# Pairing a minibinder with a strand of USSDB7A

An exposed β-strand poses a double chemical problem. Its backbone amides and carbonyls need hydrogen-bond partners in the proper register, while its side chains form a patchwork of oily, aromatic and charged groups that a partner must also accommodate. The cytoplasmic protein USSDB7A, from Archangiaceae, presents such a site.

Target sequence, possibly a single domain of the protein: MPESIYLKIAKAQGSSKVQAYTGQIEVLSYRYEISFPMSLNERSNDGEVKRQGRPSHGELVITKLVDKASPNLYLSCSKGESVGAATLTVAGSEDSKIFTYEMTDVVVTGVSVSAGGKGDPVETVKLDYASITWKEGDSNSTKWDRKTNKSA

Starting sequence of the 80-residue binder: SRGVVTFIKKGRKFTVVMDYDDEGIELSEEDKAIRKRALQLAEEMKNISMKKIIALYEEISKVLMKLKIPKVSPRLIMVV

Here is the predicted structure of the unmutated complex.
């Protein structure tokens, strides 16, 4: 069974009618990237050249059809205002949660809409956040706080 | 140069990319071993649970901190 993807945003209701995910945004795809660019900079106290870097947690990028959530996402992007908490869920068989991304203090930082006049419009939405928590199912989690750049 | 490992877990594609800024640099045997170890760790991601992927990515990053080339950038990319 192919996986389905849902995005719950506190201030942007979507159109899902699936019982476990009613009112959530139906997501076509997502991309998430973390990186740790490192360069040689300073000598350490022991005389060795020390490599330094800072972890970077990328924005969550999704694609979706334009739906009733879209105006609130456009508004957040236009004003730079938070849409509150958001949860992206990858759902498996019988709507079970395979993996979730729980985000706090979410701001839409970009929206790109594409429509050719015949198909349903597709939009790409970029989400910035203060913190993100990865969960496998309901019980296993790893949290990353972008403000402090630390895992929990 | 670039090391790339791609795998699928529970319907999601994961890609680990290690970009090494080593053009024009003759690598020491120590640096060669470090790159080999990082690739080995990335391959091990294929066989671990999803909850351990971030921890293993952090281990790869710590191993790569020891390289004596100008820049290195390990990336973990998750897509559906």
């Amino acid at each position: 069974m192919p996986e389905s993807i849902y995005l719950k945003i506190a201030k942007a209701q979507g159109s899902s009618k699936v019982q476990a995910y009613t009112g959530q945004i139906e997501v076509l795809s997502y991309r998430y990237e973390i990186s740790f660019p490192m360069s040689l900079n300073e000598r350490s106290n022991d005389g060795e050249v020390k490599r330094q870097g800072r972890p970077s947690h990328g924005e969550l990028v999704i694609t979706k059809l334009v739906d009733k959530a879209s105006p609130n996402l456009y508004l957040s992007c236009s004003k730079g205002e938070s849409v509150g908490a958001a949860t992206l869920t990858v759902a498996g068989s019988e709507d079970s949660k395979i993996f979730t991304y729980e985000m706090t203090d979410v701001v839409v930082t970009g929206v790109s809409v594409s429509a050719g006049g015949k198909g349903d419009p597709v939009e790409t939405v970029k989400l910035d956040y203060a913190s993100i928590t990865w969960k496998e199912g309901d019980s296993n989690s790893t949290k990353w706080d972008r403000k402090t750049n630390k895992s929990a | 140069s670039r090391g790339v490992v791609t795998f699928i877990k529970k319907g999601r594609k994961f890609t680990v990319v290690m970009d090494y800024d080593d053009e024009g640099i003759e690598l020491s045997e120590e640096d060669k071993a470090i790159r080999k170890r990082a690739l080995q760790l990335a391959e091990e991601m294929k066989n671990i649970s999803m909850k351990k992927i971030i921890a293993l990515y952090e281990e790869i990053s710590k191993v790569l901190m020891k390289l004596k080339i100008p820049k290195v950038s390990p990336r973990l990319i998750m897509v559906v």

The binder's third strand and the loop before it run along target residues Y30 to L40, and its second helix rests against target I34, F36 and W134. All structures and binding effects here are computed, not measured. Each mutant is made from and compared with the incumbent, the best design so far.

## L67Y

Binder L67, in the loop after the second helix, hydrogen-bonds through its backbone to target R51. Tyrosine here is predicted to impair binding. The mutant cannot be placed reliably on the target, so contacts offer no explanation, and leucine stays.

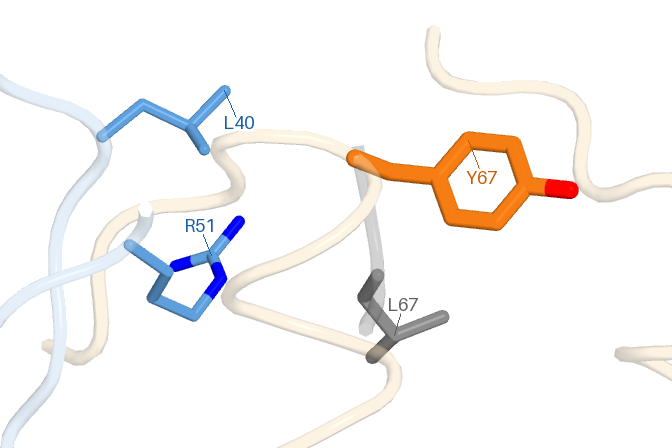
L67Y laid onto the incumbent's pose, with the old side chain in gray, the new one in orange, and target L40 and R51 in blue. These views use one predicted model apiece and draw its polar contacts as dashes; the text counts only contacts that most of the models share.

## S61V and S73N

Two binder serines change together: helical S61, which touches target F36, and strand residue S73, which touches target P37. The result is a predicted gain, and this mutant becomes the incumbent. Both contacts persist, N73 adds a hydrogen bond to the backbone of target F36, and binder R75 settles against target E33. Valine may suit the aromatic ring, or the new bond may secure the strand, but the pair does not separate these effects.

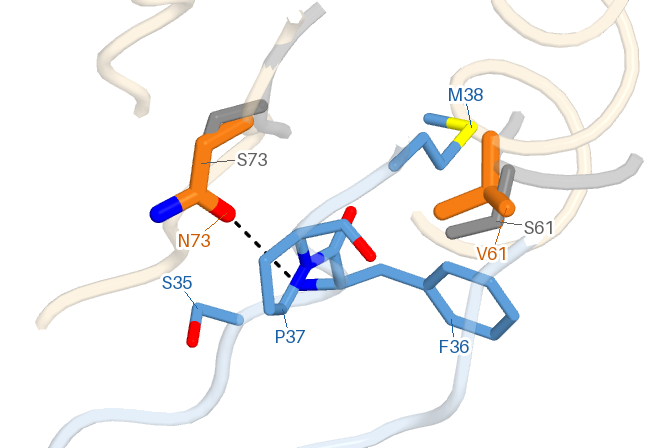
S61V and S73N beside target S35, F36, P37 and M38.

## V79E

Near the end of the binder strand, V79 lies against target R31. With glutamate, predicted affinity is higher, and the mutation is kept. E79 touches the same arginine. No salt bridge appears in this model, but attraction between opposite charges is a plausible cause.

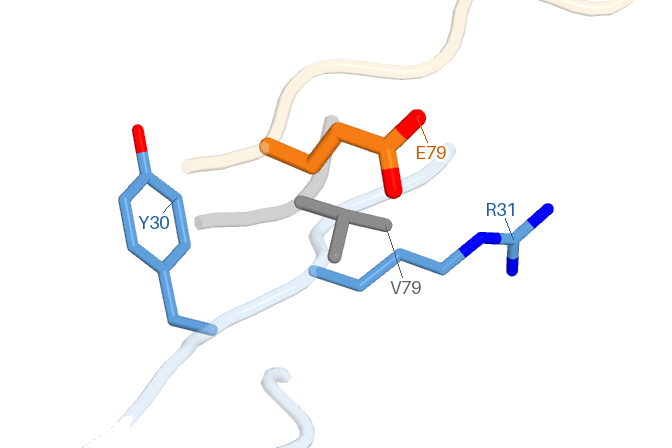
V79E with target Y30 and R31.

## I77L

Binder strand residue I77 contacts target R31 and E33. Its isomer leucine leaves predicted binding about the same, so I77 remains. L77 touches only R31, suggesting that this position's contact with E33 is dispensable.

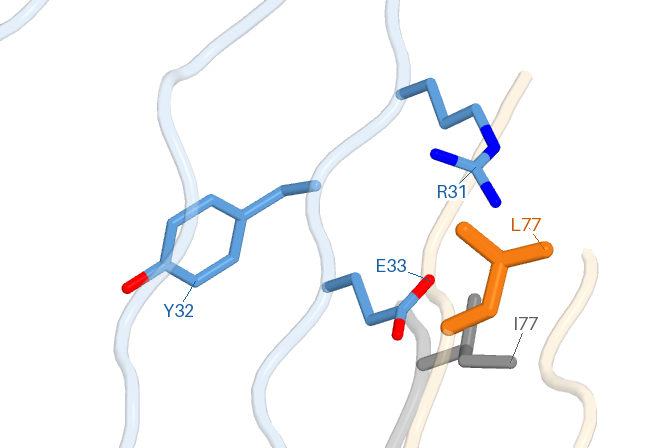
I77L opposite target R31, Y32 and E33.

## I69L

In the binder loop, I69 makes a backbone hydrogen bond to target R51. Leucine is predicted to be harmless but is not adopted. The bond survives, as is reasonable for an interaction made by the main chain.

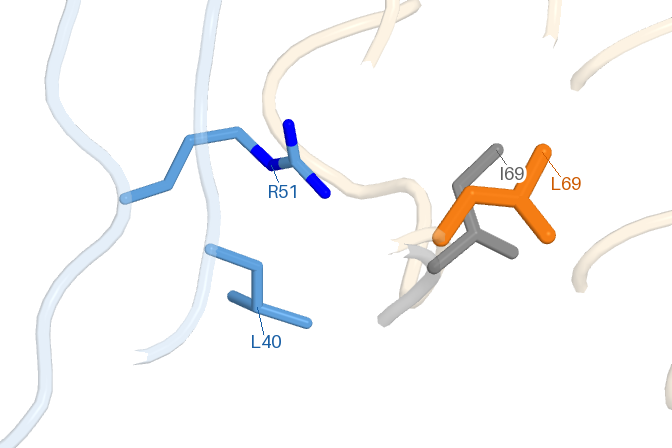
I69L near target L40 and R51.

## V72F

Binder V72 pairs its strand backbone with target M38 and nestles against M38 and R51. The phenylalanine mutant is a poorer predicted binder and is discarded. F72 keeps these contacts, but binder M65 loses touch with target F36, so the ring may disturb neighboring packing in this incumbent.

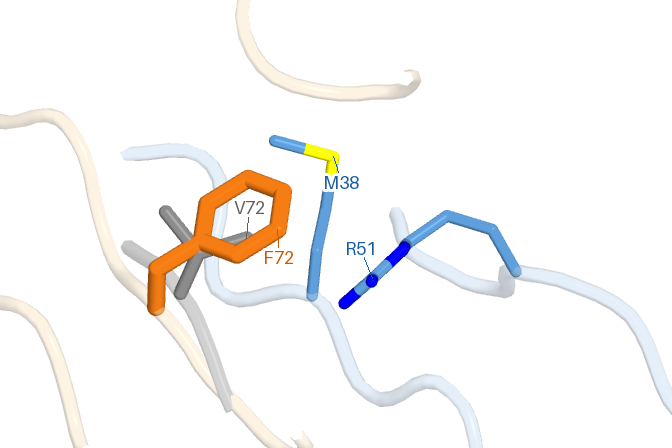
V72F with target M38 and R51.

## N73Q

Binder N73 touches target P37 and hydrogen-bonds to the F36 backbone. Lengthening it to glutamine brings no clear predicted change, and asparagine stays. Q73 keeps the proline contact but loses the bond. Some packing is also lost elsewhere, while binder V61 reaches target M38 and binder E79 forms a salt bridge with target R31. These shifts may offset one another.

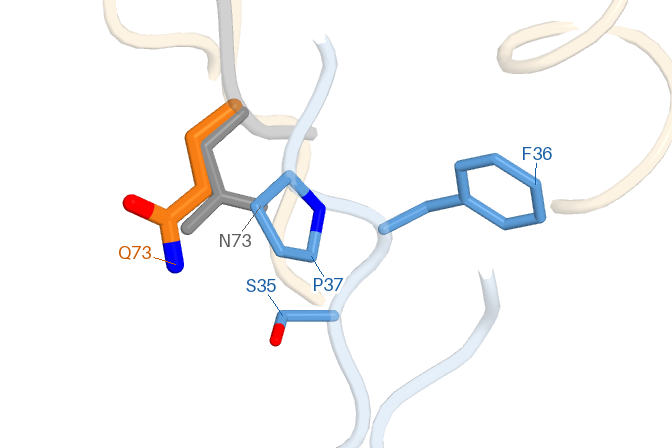
N73Q alongside target S35, F36 and P37.

## V61A

On the binder helix, V61 leans on target F36. Trimming it to alanine leaves predicted affinity essentially level, and valine is retained. A61 still reaches the ring, so a small side chain apparently suffices.

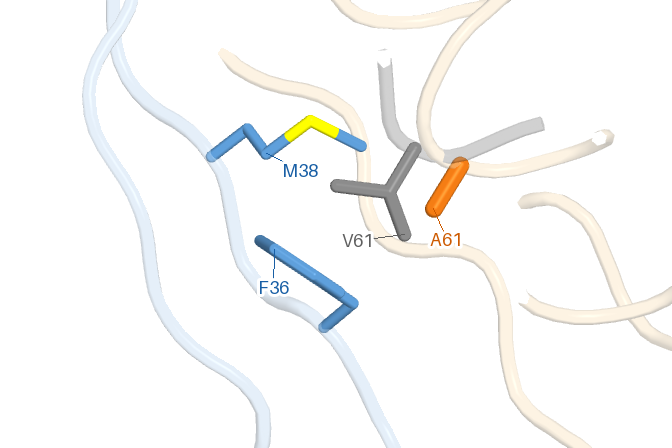
V61A facing target F36 and M38.

## M65W

Farther along the helix, binder M65 sits among target F36, M38 and R51. Tryptophan is predicted to improve binding and joins the incumbent. W65 preserves those contacts, extends to target Q52 and G53, and adds a backbone hydrogen bond to R51. Binder V61 also meets target M38. The broad indole probably covers this patch more fully than a slender methionine can.

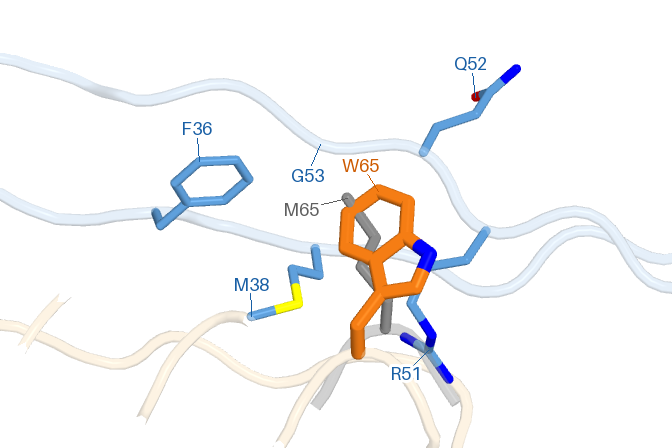
M65W among target F36, M38, R51, Q52 and G53.

## G11H and I77Y

Binder loop residue G11, which grazes target E3, becomes histidine, while binder I77, against target R31 and E33, becomes tyrosine. Together they give a predicted loss, and neither is kept. H11 rests on E3 and Y77 touches only E33. Binder R75 loses its packing and salt bridge with target E33, though it also escapes the like charge of target R31. Tyrosine may displace a useful ion pair, but histidine could share the blame.

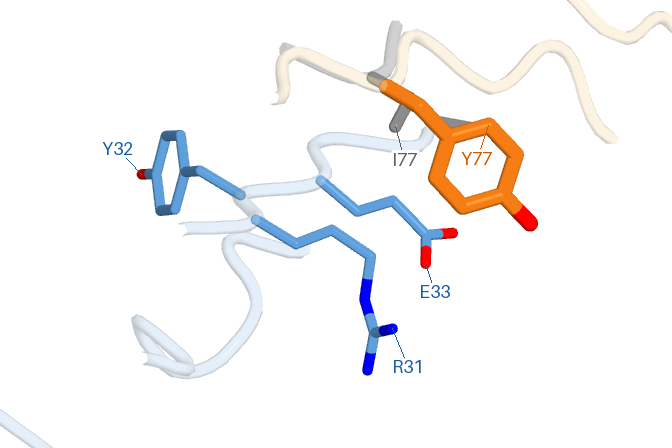
I77Y with target R31, Y32 and E33.

## I54F and P74V

Binder helix residue I54 contacts target W134 and W144, and binder strand residue P74 pairs with the target F36 backbone while touching F36 and M38. With phenylalanine and valine in their places, predicted binding is comparable, so the incumbent stands. F54 additionally reaches target I34 and T142, whereas V74 keeps only the backbone bond. Packing gained at one site may balance packing lost at the other.

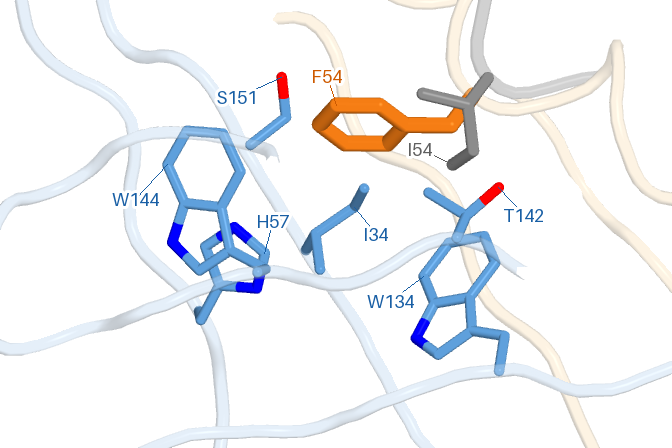
I54F amid target residues including I34, W134, T142 and W144.

## K51S

Binder K51, on the helix, only brushes target E136 and N140. Serine is predicted to be neutral and is not carried forward. S51 shows backbone hydrogen bonding to target E136 and T142, which may merely replace bonds to water.

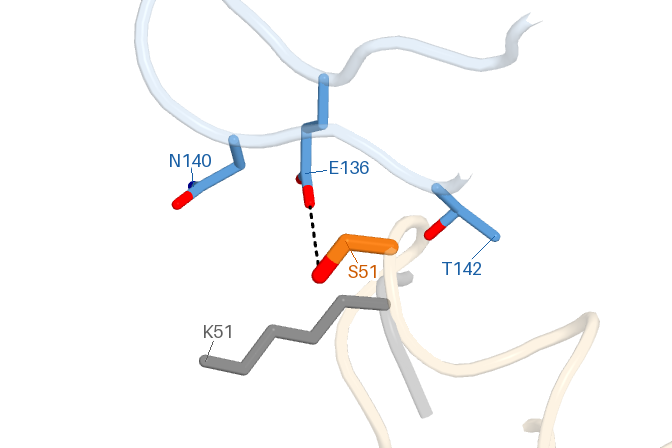
K51S near target E136, N140 and T142.

## K71S

At the start of the binder strand, K71 lies against target S39. Serine yields neither a predicted gain nor a loss, and lysine remains. S71 keeps the contact, although binder V61 parts from target M38. The long, charged side chain seems to contribute little.

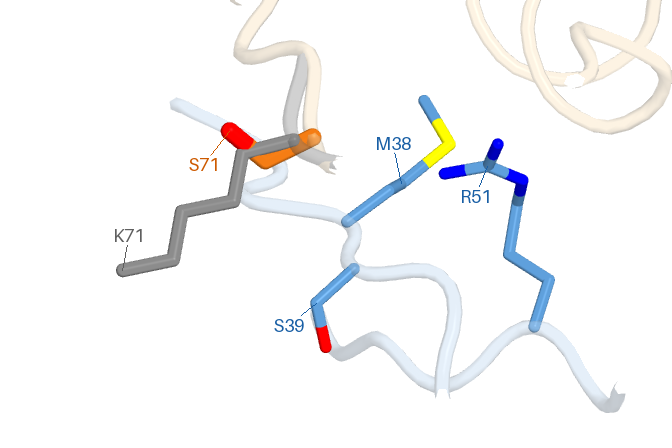
K71S with target M38, S39 and R51.

## M78F

Binder M78 pairs its strand backbone with target Y32 and touches target W134. Predicted affinity is similar with phenylalanine, so the incumbent is unchanged. F78 holds the backbone pairing and packs against Y32 instead of W134, perhaps an even trade of aromatic neighbors.

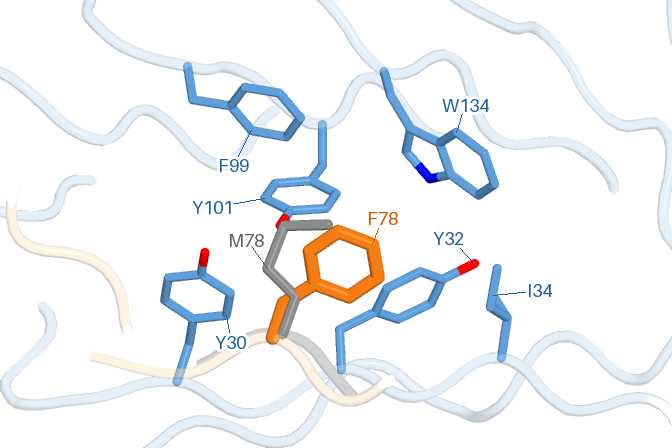
M78F among target Y30, Y32, I34, F99, Y101 and W134.

## M78D

The same binder methionine, paired with target Y32 and touching W134, now becomes aspartate. This mutation is predicted to be helpful and is kept. D78 maintains the backbone pairing, rests against target Y30 and hydrogen-bonds to target Y30 and Y101, while binder M50 loses contact with target F99. Tyrosine hydroxyls are good donors to a carboxylate, which probably explains why aspartate gains where phenylalanine does not. An aromatic neighborhood can have polar needs.

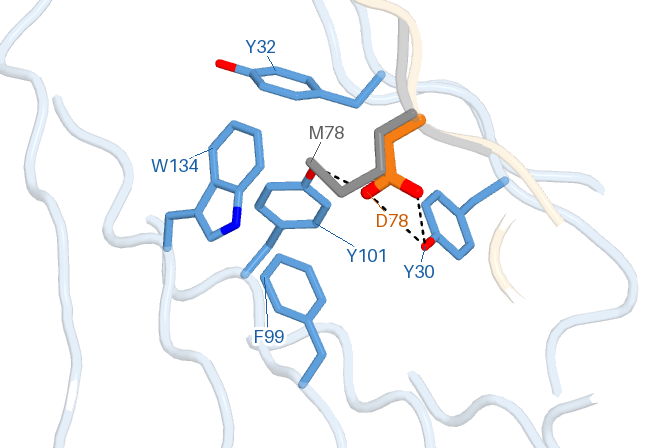
M78D among target Y30, Y32, F99, Y101 and W134.

## V72W

Binder V72 now contacts only target M38, through backbone pairing and packing. Tryptophan has little predicted effect, and valine stays. W72 additionally reaches target S39 and L40, and binder K66 replaces binder I69 in backbone bonding to target R51. However, binder V61 loses target M38, and binder W65 loses target F36. As with phenylalanine, a ring at position 72 seems to unsettle the helix contacts, though here new contacts may compensate.

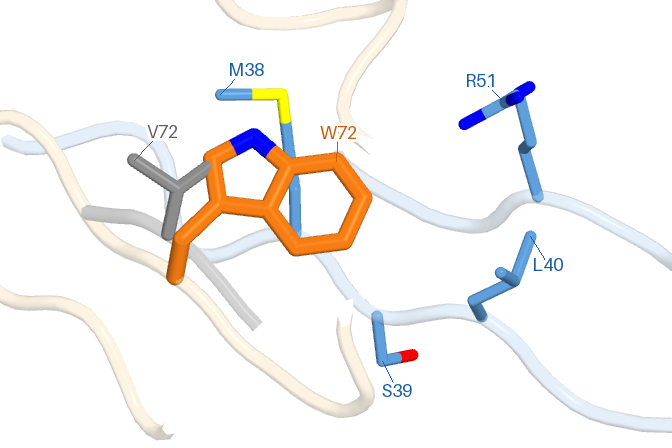
V72W beside target M38, S39, L40 and R51.

## What the target asks of a binder

The best design carries S61V, M65W, S73N, M78D and V79E. It is a far better predicted binder than the start, and its interface is modelled with confidence.

Its sequence: SRGVVTFIKKGRKFTVVMDYDDEGIELSEEDKAIRKRALQLAEEMKNISMKKIIALYEEIVKVLWKLKIPKVNPRLIDEV

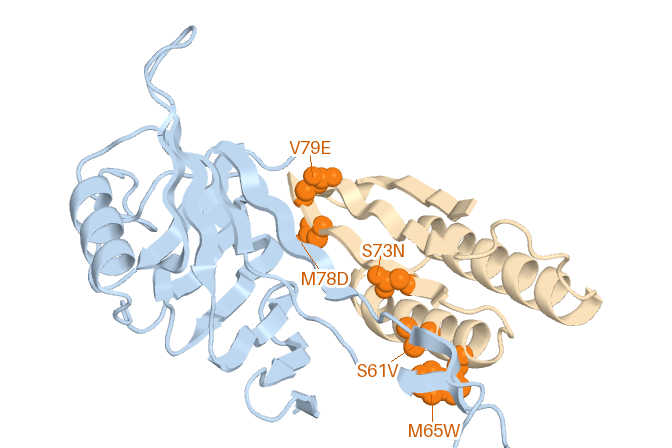
The whole final complex, with the target in pale blue, the binder in pale orange, and side chains that differ from the start as orange spheres.

The predictions favor an interface built on backbone pairing, with binder positions 70, 72, 74, 76, 78 and 80 bonded to target L40, M38, F36, I34, Y32 and Y30, respectively. Near the strand's end they favor acidic side chains: aspartate at 78 for target Y30 and Y101, and glutamate at 79 beside target R31. On the helix they favor tryptophan at 65, spanning target F36, M38 and R51 to G53. A small nonpolar residue at 61 combined with an amide at 73 is also favored, though their separate contributions are unresolved. Binder I54 and Y57 complete the helix face against target W134 and I34 to F36.

Binder positions 51, 69 and 71 tolerate the substitutions tried, with no predicted benefit. The predictions argue against tyrosine at 67, phenylalanine at 72, and the combination of G11H and I77Y, in which binder R75 loses its salt bridge to target E33. Added bulk appears most useful where it extends the interface while leaving the neighboring contacts intact.